Reading the interface between a minibinder and a MarR family regulator

The target is a DNA-binding transcriptional regulator of the MarR family from Alphaproteobacteria, and the sequence used here may be just one domain of it.

Target sequence: MNDDSVRGDGAVQPVFDLTQFTPYKLALAAQLLSEALARQYRQRFGISIPDWRVLVHLSHSGGASVRDIETSVVMEKSKVSRAASRLEGRGLVAKRPHPEDKRLVHLSLTPEGQALVAEIQPLALTLQAQIEADLGAGFADFAKALDLLADKYNLQGG

The binding site is a helical surface with both nonpolar and charged side chains. An 86-residue minibinder meets it with several strands, a loop and a helix.

Starting binder sequence: MKEKPAFLVVTVKKENAEEIIKEFEKSNTPKKALELAEEGKIKVTAEDEVMKKLKEGKIRFDSPKPEKIYEFGDNVYLLYKVYIKE

Predicted complex (target, then binder):
């Protein structure tokens, strides 16, 4: 409803409560869940949420450019680049010129980076299990809805 | 009064997983888990509160079998549902 005019003879509709706006709720929930995991690995290993997202992607992909990570983990390019540099400085990530295009930087996990992911991954599994238990029978529908929204609203050509 | 549900993960090298799973299923207790961890045969991972309660012996495993089993690299991850005793 674009204005407050009455739609004929019906009851006045309340103004849309923006705290019930799905993108707002998803952003809040995502941040809260990310922080729940980060409290465990930040204290134990001294890495940040952006660091963790880069590590996870590289663990899965086996290697990637900054641009590949930017699109996959939905992080700004500058944040990916800074996280990669921090991780390289700690010996967890290696940077190499792309063999076919020297304008691109190829990132990969070092053995130490792989070991760190292996240490954090079980923490992530416990949080995932807790989320599934908390949502109970509703988890399957929730997971499907997330996949649907991600597929529907993904960026094409962007 | 009520037991609080929680989760922990037992990590074991893939080459040792079947043997360790069978051994742990025979005695699925905090004491056995800590014993295997001290021997270097497994690693136990959980939130700080759950780890503390495990070390105090105030954890009960829901089942001798894991809820889920994951493989990654050279490791097998055994997800267990547990209850914190109070």
């Amino acid at each position: 409803m674009n204005d407050d005019s009455v739609r004929g003879d019906g009851a006045v509709q309340p103004v849309f409560d923006l705290t019930q706006f799905t993108p707002y709720k998803l952003a809040l929930a995502a941040q809260l869940l990310s922080e729940a995991l980060a409290r465990q690995y930040r204290q134990r290993f001294g890495i940040s949420i952006p660091d963790w997202r880069v590590l996870v992607h590289l663990s899965h992909s086996g290697g990637a450019s900054v641009r590949d990570i930017e699109t996959s983990v939905v992080m700004e390019k500058s944040k990916v680049s800074r996280a990669a540099s921090r991780l390289e400085g700690r010996g967890l990530v290696a940077k190499r010129p792309h063999p076919e295009d020297k304008r691109l930087v190829h990132l990969s996990l070092t053995p130490e980076g792989q070991a760190l992911v292996a240490e954090i991954q079980p923490l992530a599994l416990t949080l995932q299990a807790q989320i599934e238990a908390d949502l109970g029978a509703g988890f399957a529908d929730f997971a499907k809805a997330l996949d649907l929204l991600a597929d529907k609203y993904n960026l094409q050509g962007g | 009064m009520k037991e609080k549900p929680a989760f922990l993960v037992v990590t074991v090298k893939k080459e040792n997983a079947e043997e360790i799973i069978k051994e742990f299923e025979k005695s699925n207790t905090p004491k056995k888990a800590l014993e295997l961890a001290e021997e270097g045969k497994i690693k136990v991972t959980a939130e700080d509160e759950v780890m503390k309660k495990l070390k105090e012996g105030k954890i009960r495993f829901d089942s001798p079998k894991p809820e889920k089993i994951y493989e990654f690299g050279d490791n097998v991850y055994l997800l267990y549902k547990v209850y914190i005793k109070e």

In the starting model, the binder's Phe7, Val9, Thr45, Tyr70, Phe72, Tyr77 and Leu79 lie against the target's helical stretch from Gln121 to Ala133. Binder Lys43 and Lys68 form salt bridges with target Glu119 and Glu132, respectively, while binder residues Ala46 to Asp48 reach target Gln40 and Arg44. All structures here are computed, and the changes in binding are estimates that no experiment has checked. Each mutant carries a substitution in the binder and is compared with the running best, initially the starting design.

What happens with Leu79Ala, which shortens a nonpolar side chain on the binder's fifth strand?

Prediction: Computed binding is about the same, and the starting design stays. Leucine rests against target Ala129, which alanine only grazes. Elsewhere, binder Val9 gains contact with target Thr126, and binder Tyr70 meets target Gln128 and hydrogen bonds to Glu132. These adjustments may make up for the lost packing.

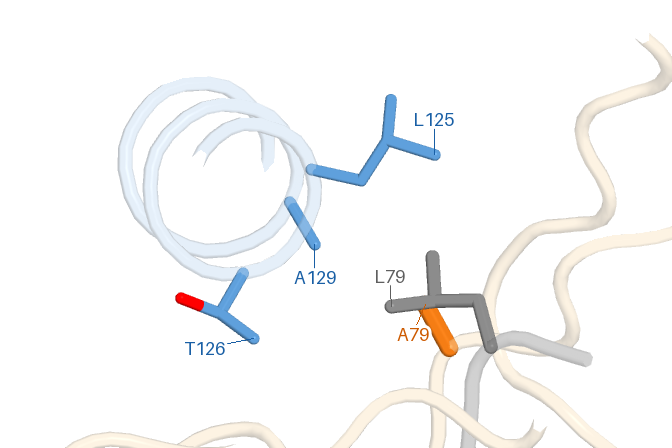
Leu79Ala, with the old side chain in gray, the new one in orange, and target Leu125, Thr126 and Ala129 in blue. Only one of the repeated predictions is pictured each time, with dashes for its possible hydrogen bonds; only those that persist from model to model count as bonds in the text.

How does Phe7Thr fare, with a small polar side chain replacing a ring on the first strand?

Prediction: This mutant is a far poorer predicted binder and is dropped. Phenylalanine spans target Thr126, Ala129, Gln130 and Ala133, along one face of the helix. With threonine, the binder cannot be placed reliably on the target. Small alanines leave room for a broad ring to lie close to a helix, and threonine is probably too short to fill that space.

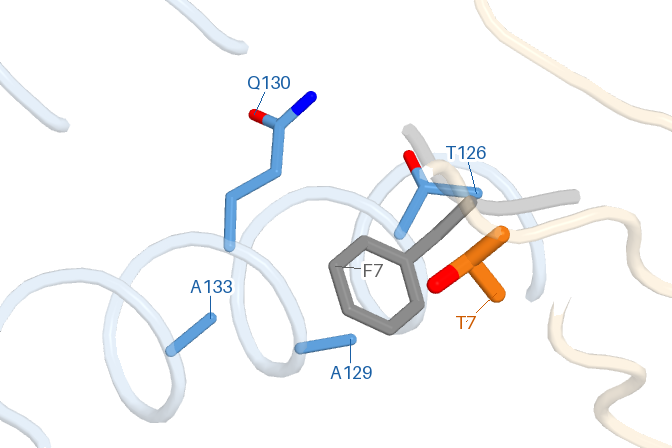
Phe7Thr beside target Thr126, Ala129, Gln130 and Ala133.

What does Tyr70Val do on the fourth strand?

Prediction: Predicted binding is essentially unchanged, so tyrosine stays. Valine meets target Leu125 as tyrosine does, while binder Tyr77 picks up target Gln121 and binder Leu79 picks up Thr126. A compact hydrophobic side chain seems to be an adequate partner for this leucine.

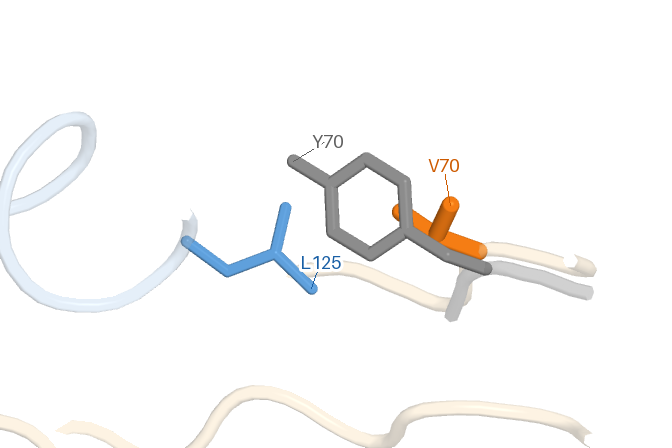
Tyr70Val next to target Leu125.

Does Pro5Gly, which loosens the backbone of the first strand, make a difference?

Prediction: The calculation has no clear preference, and the substitution is left behind. Proline and glycine both merely brush target Gln130. With so little contact, the choice between a rigid residue and a flexible one appears to matter little.

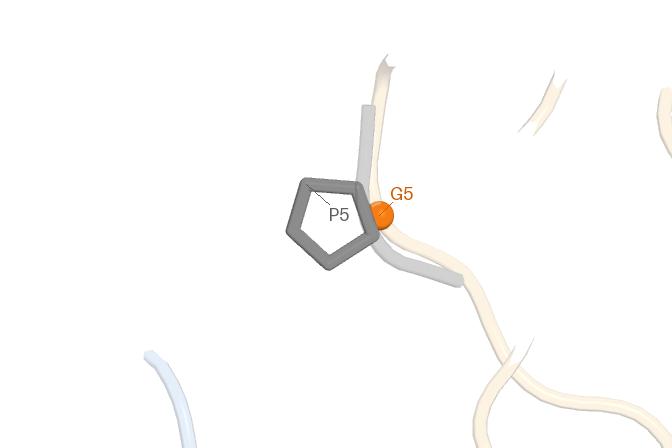
Pro5Gly, with no target residue near enough to be drawn.

What follows when Ala46His puts a polar ring in the binder's loop?

Prediction: The modelled interaction gets weaker, and alanine is retained. Either residue makes a backbone hydrogen bond to target Arg44, but the mutant loses the backbone hydrogen bond between binder Asp48 and target Gln40. The bulkier side chain may shift the loop enough to disturb its neighbor, without adding a contact of its own.

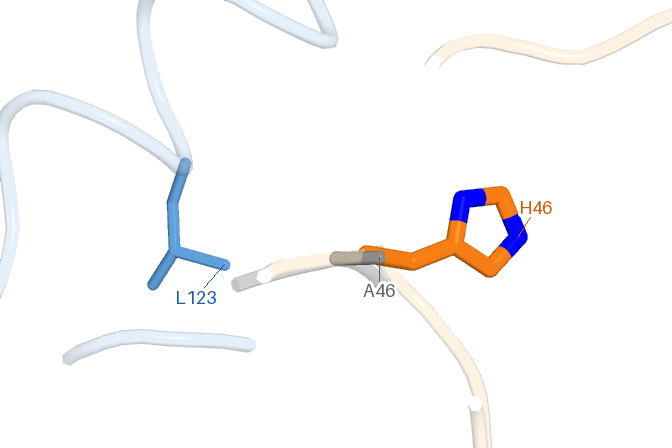
Ala46His near target Leu123.

How does Pro5Leu, with a longer hydrophobic side chain on the first strand, compare?

Prediction: Computed binding goes up, and this mutant becomes the running best. Proline skims target Gln130, whereas leucine skims both Gln130 and Ala133. Leucine may extend the nonpolar cover beside binder Phe7 or suit a strand better than proline and glycine do. Such light contacts do not fully explain the gain.

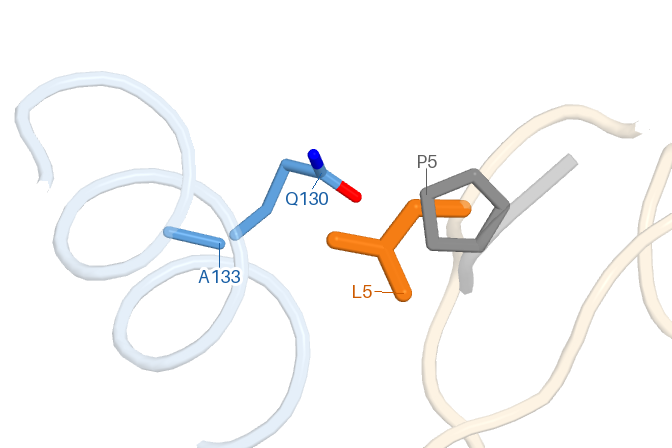
Pro5Leu with target Gln130 and Ala133.

What is the effect of Glu47Asp, which shortens an acidic side chain in the loop?

Prediction: The modelled interaction holds steady, and the Pro5Leu design remains the running best. Both acids lie against target Gln40. Keeping the charge and the partner apparently makes the difference in length unimportant.

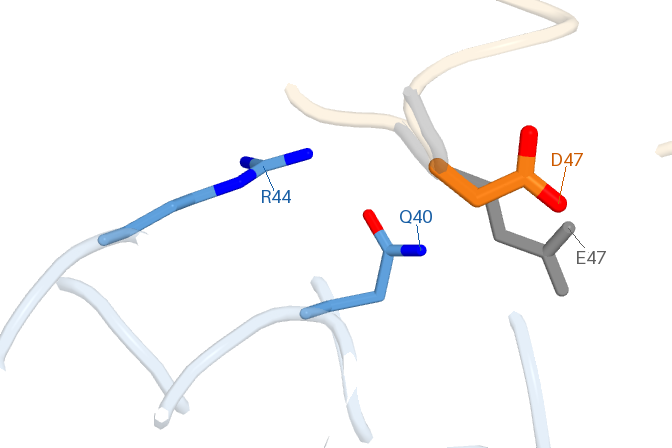
Glu47Asp beside target Gln40 and Arg44.

What does Phe7Thr do with Leu5 present on the same strand?

Prediction: Predicted binding is greatly reduced, so phenylalanine stays. Of the ring's contacts along the target helix, threonine keeps only Ala129. Binder Glu47 also parts from target Gln40, and binder Leu79 from Ala129. A new hydrogen bond from binder Tyr77 to the backbone of target Ala118 does not appear to compensate. Losses this widespread suggest that the ring helps seat the whole binder.

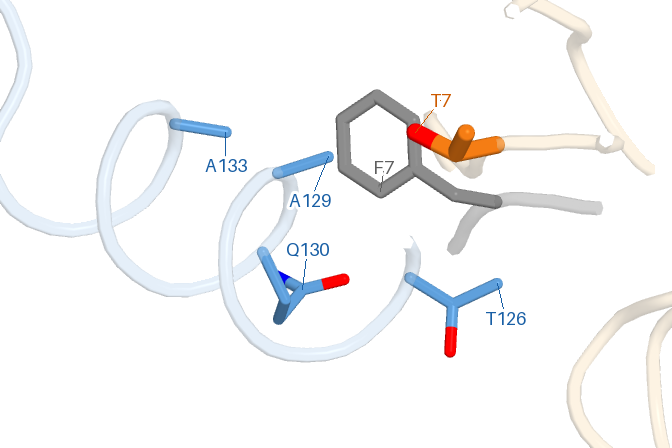
Phe7Thr with target Thr126, Ala129, Gln130 and Ala133.

What happens when Ala46Gly removes a methyl group from the loop?

Prediction: Computed binding hardly moves, and alanine is kept. The hydrogen bond to target Arg44 survives, since it comes from the backbone. Together with the histidine result, this suggests that position 46 needs little side chain and mainly serves to place the main chain.

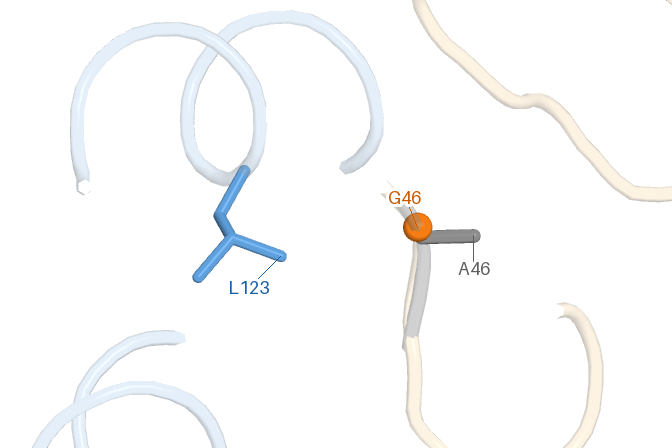
Ala46Gly near target Leu123.

How does Ala6Phe fare, adding a ring between binder Leu5 and Phe7?

Prediction: It is neither favored nor disfavored by the calculation and is not adopted. Phenylalanine, like alanine, makes only glancing contact with target Gln130. Side chains alternate between the faces of a strand, so position 6 probably points away from the surface that its neighbors meet.

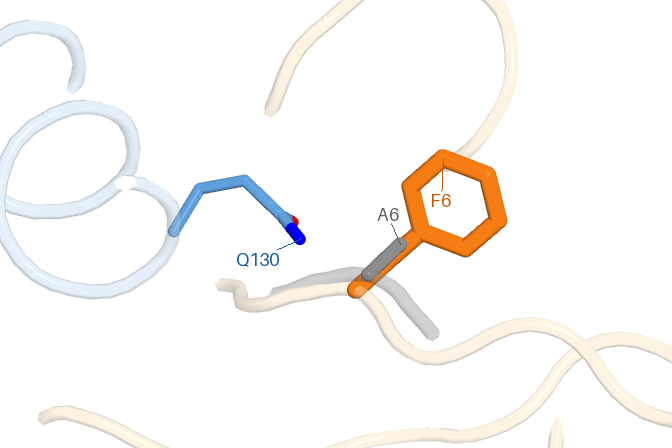
Ala6Phe with target Gln130.

What about Phe7Leu, which exchanges the ring for a branched hydrophobic side chain?

Prediction: The modelled interaction gets much weaker, and the mutant is discarded. Where phenylalanine covers the helix face from target Thr126 to Ala133, leucine yields no dependable bound arrangement, so its contacts cannot be read. Hydrophobicity alone seems insufficient here, and the ring's size and flatness probably matter.

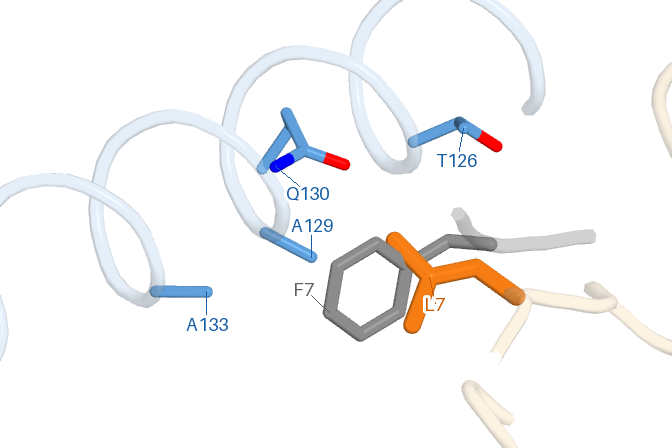
Phe7Leu beside target Thr126, Ala129, Gln130 and Ala133.

What comes of Tyr70Ile on the fourth strand?

Prediction: Predicted binding is about level with the running best, which keeps its tyrosine. Isoleucine preserves the contact with target Leu125, and binder Phe72 and Tyr77 gain contact with target Gln121. As with valine, the likely lesson is that nonpolar contact with Leu125 needs neither a ring nor a hydroxyl.

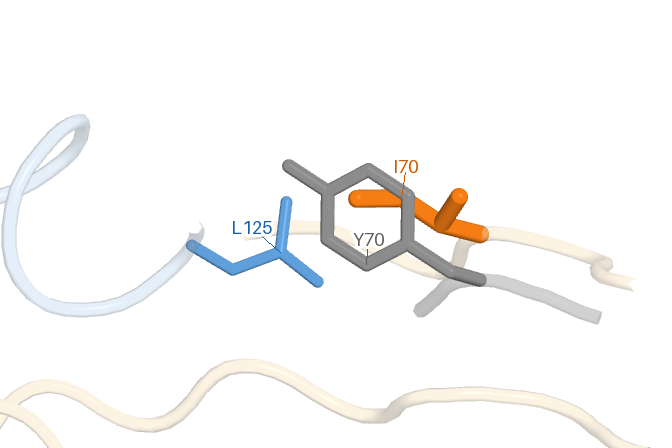
Tyr70Ile next to target Leu125.

How does the design respond to Leu5Lys, which brings a positive charge to the first strand?

Prediction: Computed binding goes down, so leucine stays. Lysine settles against target Ala133, whereas leucine only grazes Ala133 and Gln130, so closeness of contact does not explain the result. One possibility is that a charged group with no acidic partner suits this spot less well than a wholly nonpolar side chain.

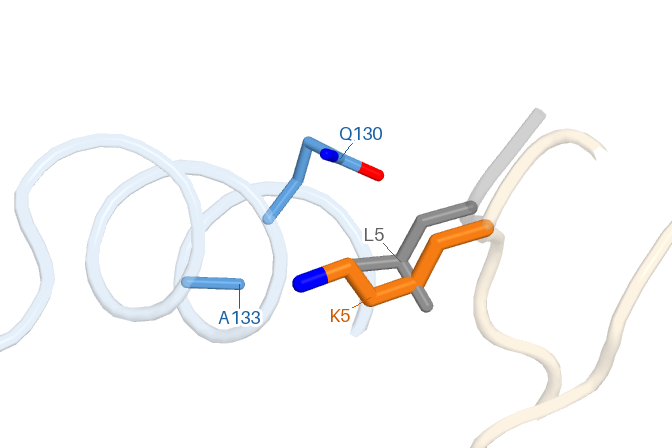
Leu5Lys with target Gln130 and Ala133.

What does Thr45Leu do, placing a larger, more hydrophobic residue on the second strand?

Prediction: The mutant is a poorer predicted binder and is set aside. Leucine keeps threonine's contacts with target Pro122 and Leu123 and adds Arg44. Binder Phe72 also reaches target Val117 and Ala118, and binder Tyr77 hydrogen bonds to the Ala118 backbone. These added contacts leave the decline unexplained, though the extra bulk may tilt the binder into a less favorable fit.

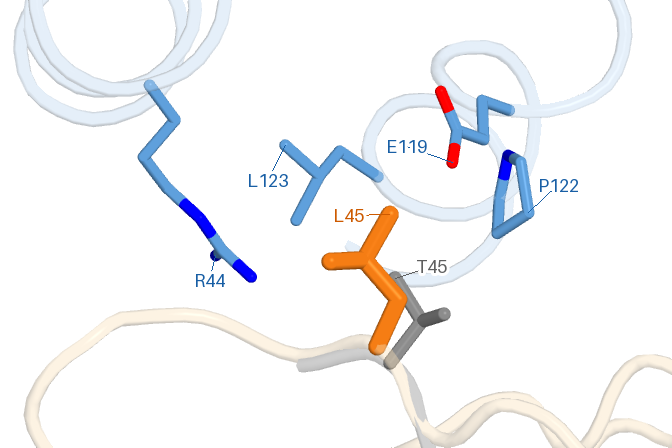
Thr45Leu among target Arg44, Glu119, Pro122 and Leu123.

What happens when Glu47Phe trades an acid in the loop for an aromatic ring?

Prediction: Predicted binding is improved, and Pro5Leu/Glu47Phe becomes the running best. Glutamate rests only on target Gln40. Phenylalanine keeps that contact and also reaches Ala36, Leu37, Leu123 and Leu127, bridging both helical stretches of the site. The gain plausibly comes from covering a hydrophobic patch that neither glutamate nor aspartate is suited to occupy.

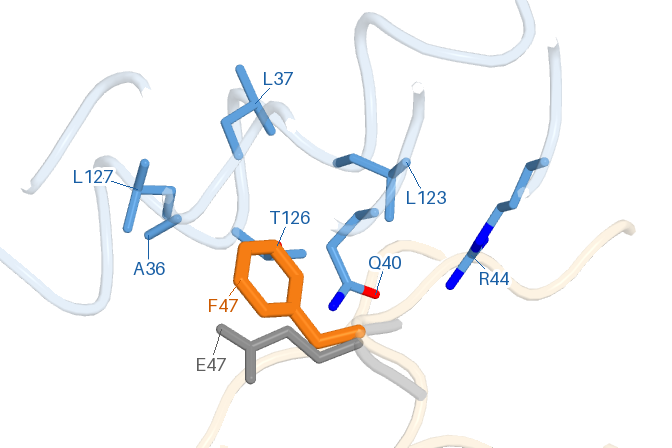
Glu47Phe among target Ala36, Leu37, Gln40, Arg44, Leu123, Thr126 and Leu127.

Does Lys68Arg, exchanging one basic residue for another on the fourth strand, change anything?

Prediction: The modelled interaction is about as strong as before, and lysine remains. Both side chains form a salt bridge with target Glu132, which suggests that either form of positive charge serves here.

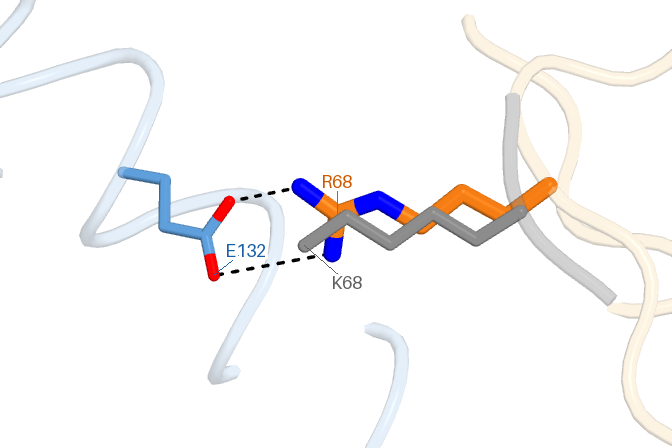
Lys68Arg next to target Glu132.

How does Phe7Thr fare in a binder that carries both Leu5 and Phe47?

Prediction: It is strongly disfavored by the calculation and is not kept. Threonine touches target Thr126 and Ala129 but gives up Gln130 and Ala133. Binder Phe47 loses target Ala36 and Leu37 while gaining Thr126, and binder Leu79 loses Thr126. Binder Phe72 and Tyr77 gain target Gln121, apparently to little avail. The ring at position 47 seems to rely on Phe7 to hold it over its patch.

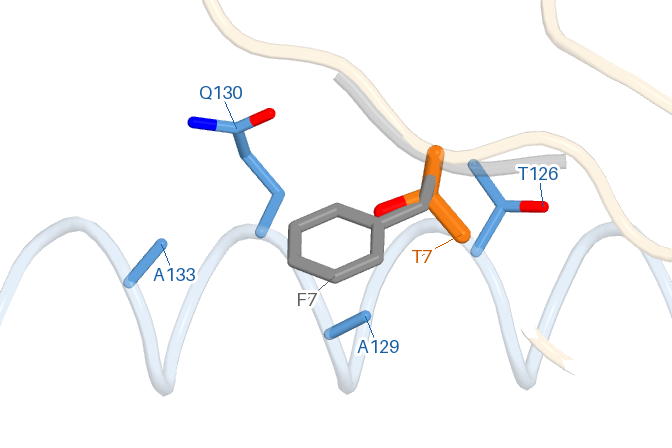
Phe7Thr alongside target Thr126, Ala129, Gln130 and Ala133.

What is the effect of Met51Glu, which adds an acid to the binder's third helix?

Prediction: Computed binding is roughly unchanged, and methionine stays. Methionine has no consistent contact with the target, while glutamate forms a salt bridge with target Arg44. That arginine already pairs with binder Asp48, and surface charges interact well with water, so another partner may add little.

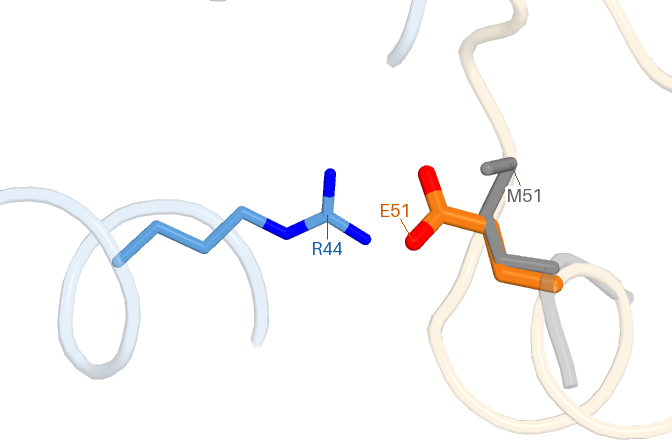
Met51Glu beside target Arg44.

The best design overall is Pro5Leu/Glu47Phe, a far better predicted binder than the starting design, with a confidently modelled interface.

Final binder sequence: MKEKLAFLVVTVKKENAEEIIKEFEKSNTPKKALELAEEGKIKVTAFDEVMKKLKEGKIRFDSPKPEKIYEFGDNVYLLYKVYIKE

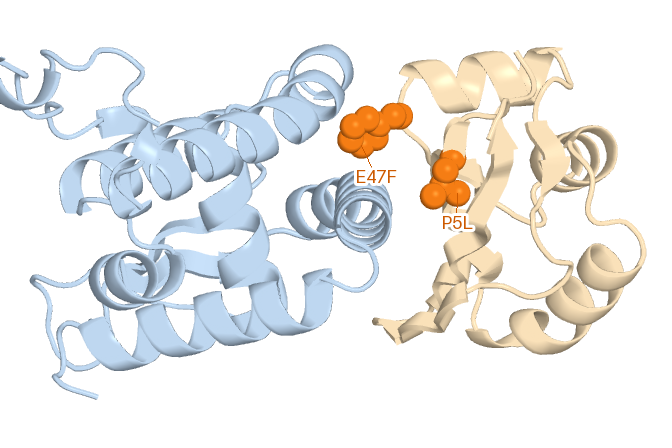
The whole final complex, with the target in pale blue, the binder in pale orange, and the substituted side chains Leu5 and Phe47 as orange spheres.

For this target, the predictions favor aromatic side chains at binder positions 7 and 47. Phe7 lies along target Thr126, Ala129, Gln130 and Ala133, and Phe47 covers the patch formed by target Ala36, Leu37, Leu123 and Leu127. At position 5, on the edge of the interface, leucine is preferred to the other residues tried.

Around these, the favored design keeps threonine at 45 against target Pro122 and Leu123, and a small residue at 46, which lets the backbone in this region hydrogen bond to target Arg44 and Gln40. Position 70 accepts tyrosine, valine or isoleucine against target Leu125, position 79 accepts leucine or alanine, and position 68 accepts lysine or arginine opposite target Glu132. Binder Val9 and Tyr77 on target Pro122, and the salt bridges from binder Lys43 and Asp48, complete the interface, though no mutant tests their importance.

Above all, the predictions argue against replacing Phe7 with something smaller, even leucine. They also disfavor histidine at 46, leucine at 45 and lysine in place of Leu5. An extra ring at 6 or an extra salt bridge from 51 brings no clear computed benefit, so added contacts look most promising where a nonpolar side chain can cover nonpolar target surface without disturbing its neighbors.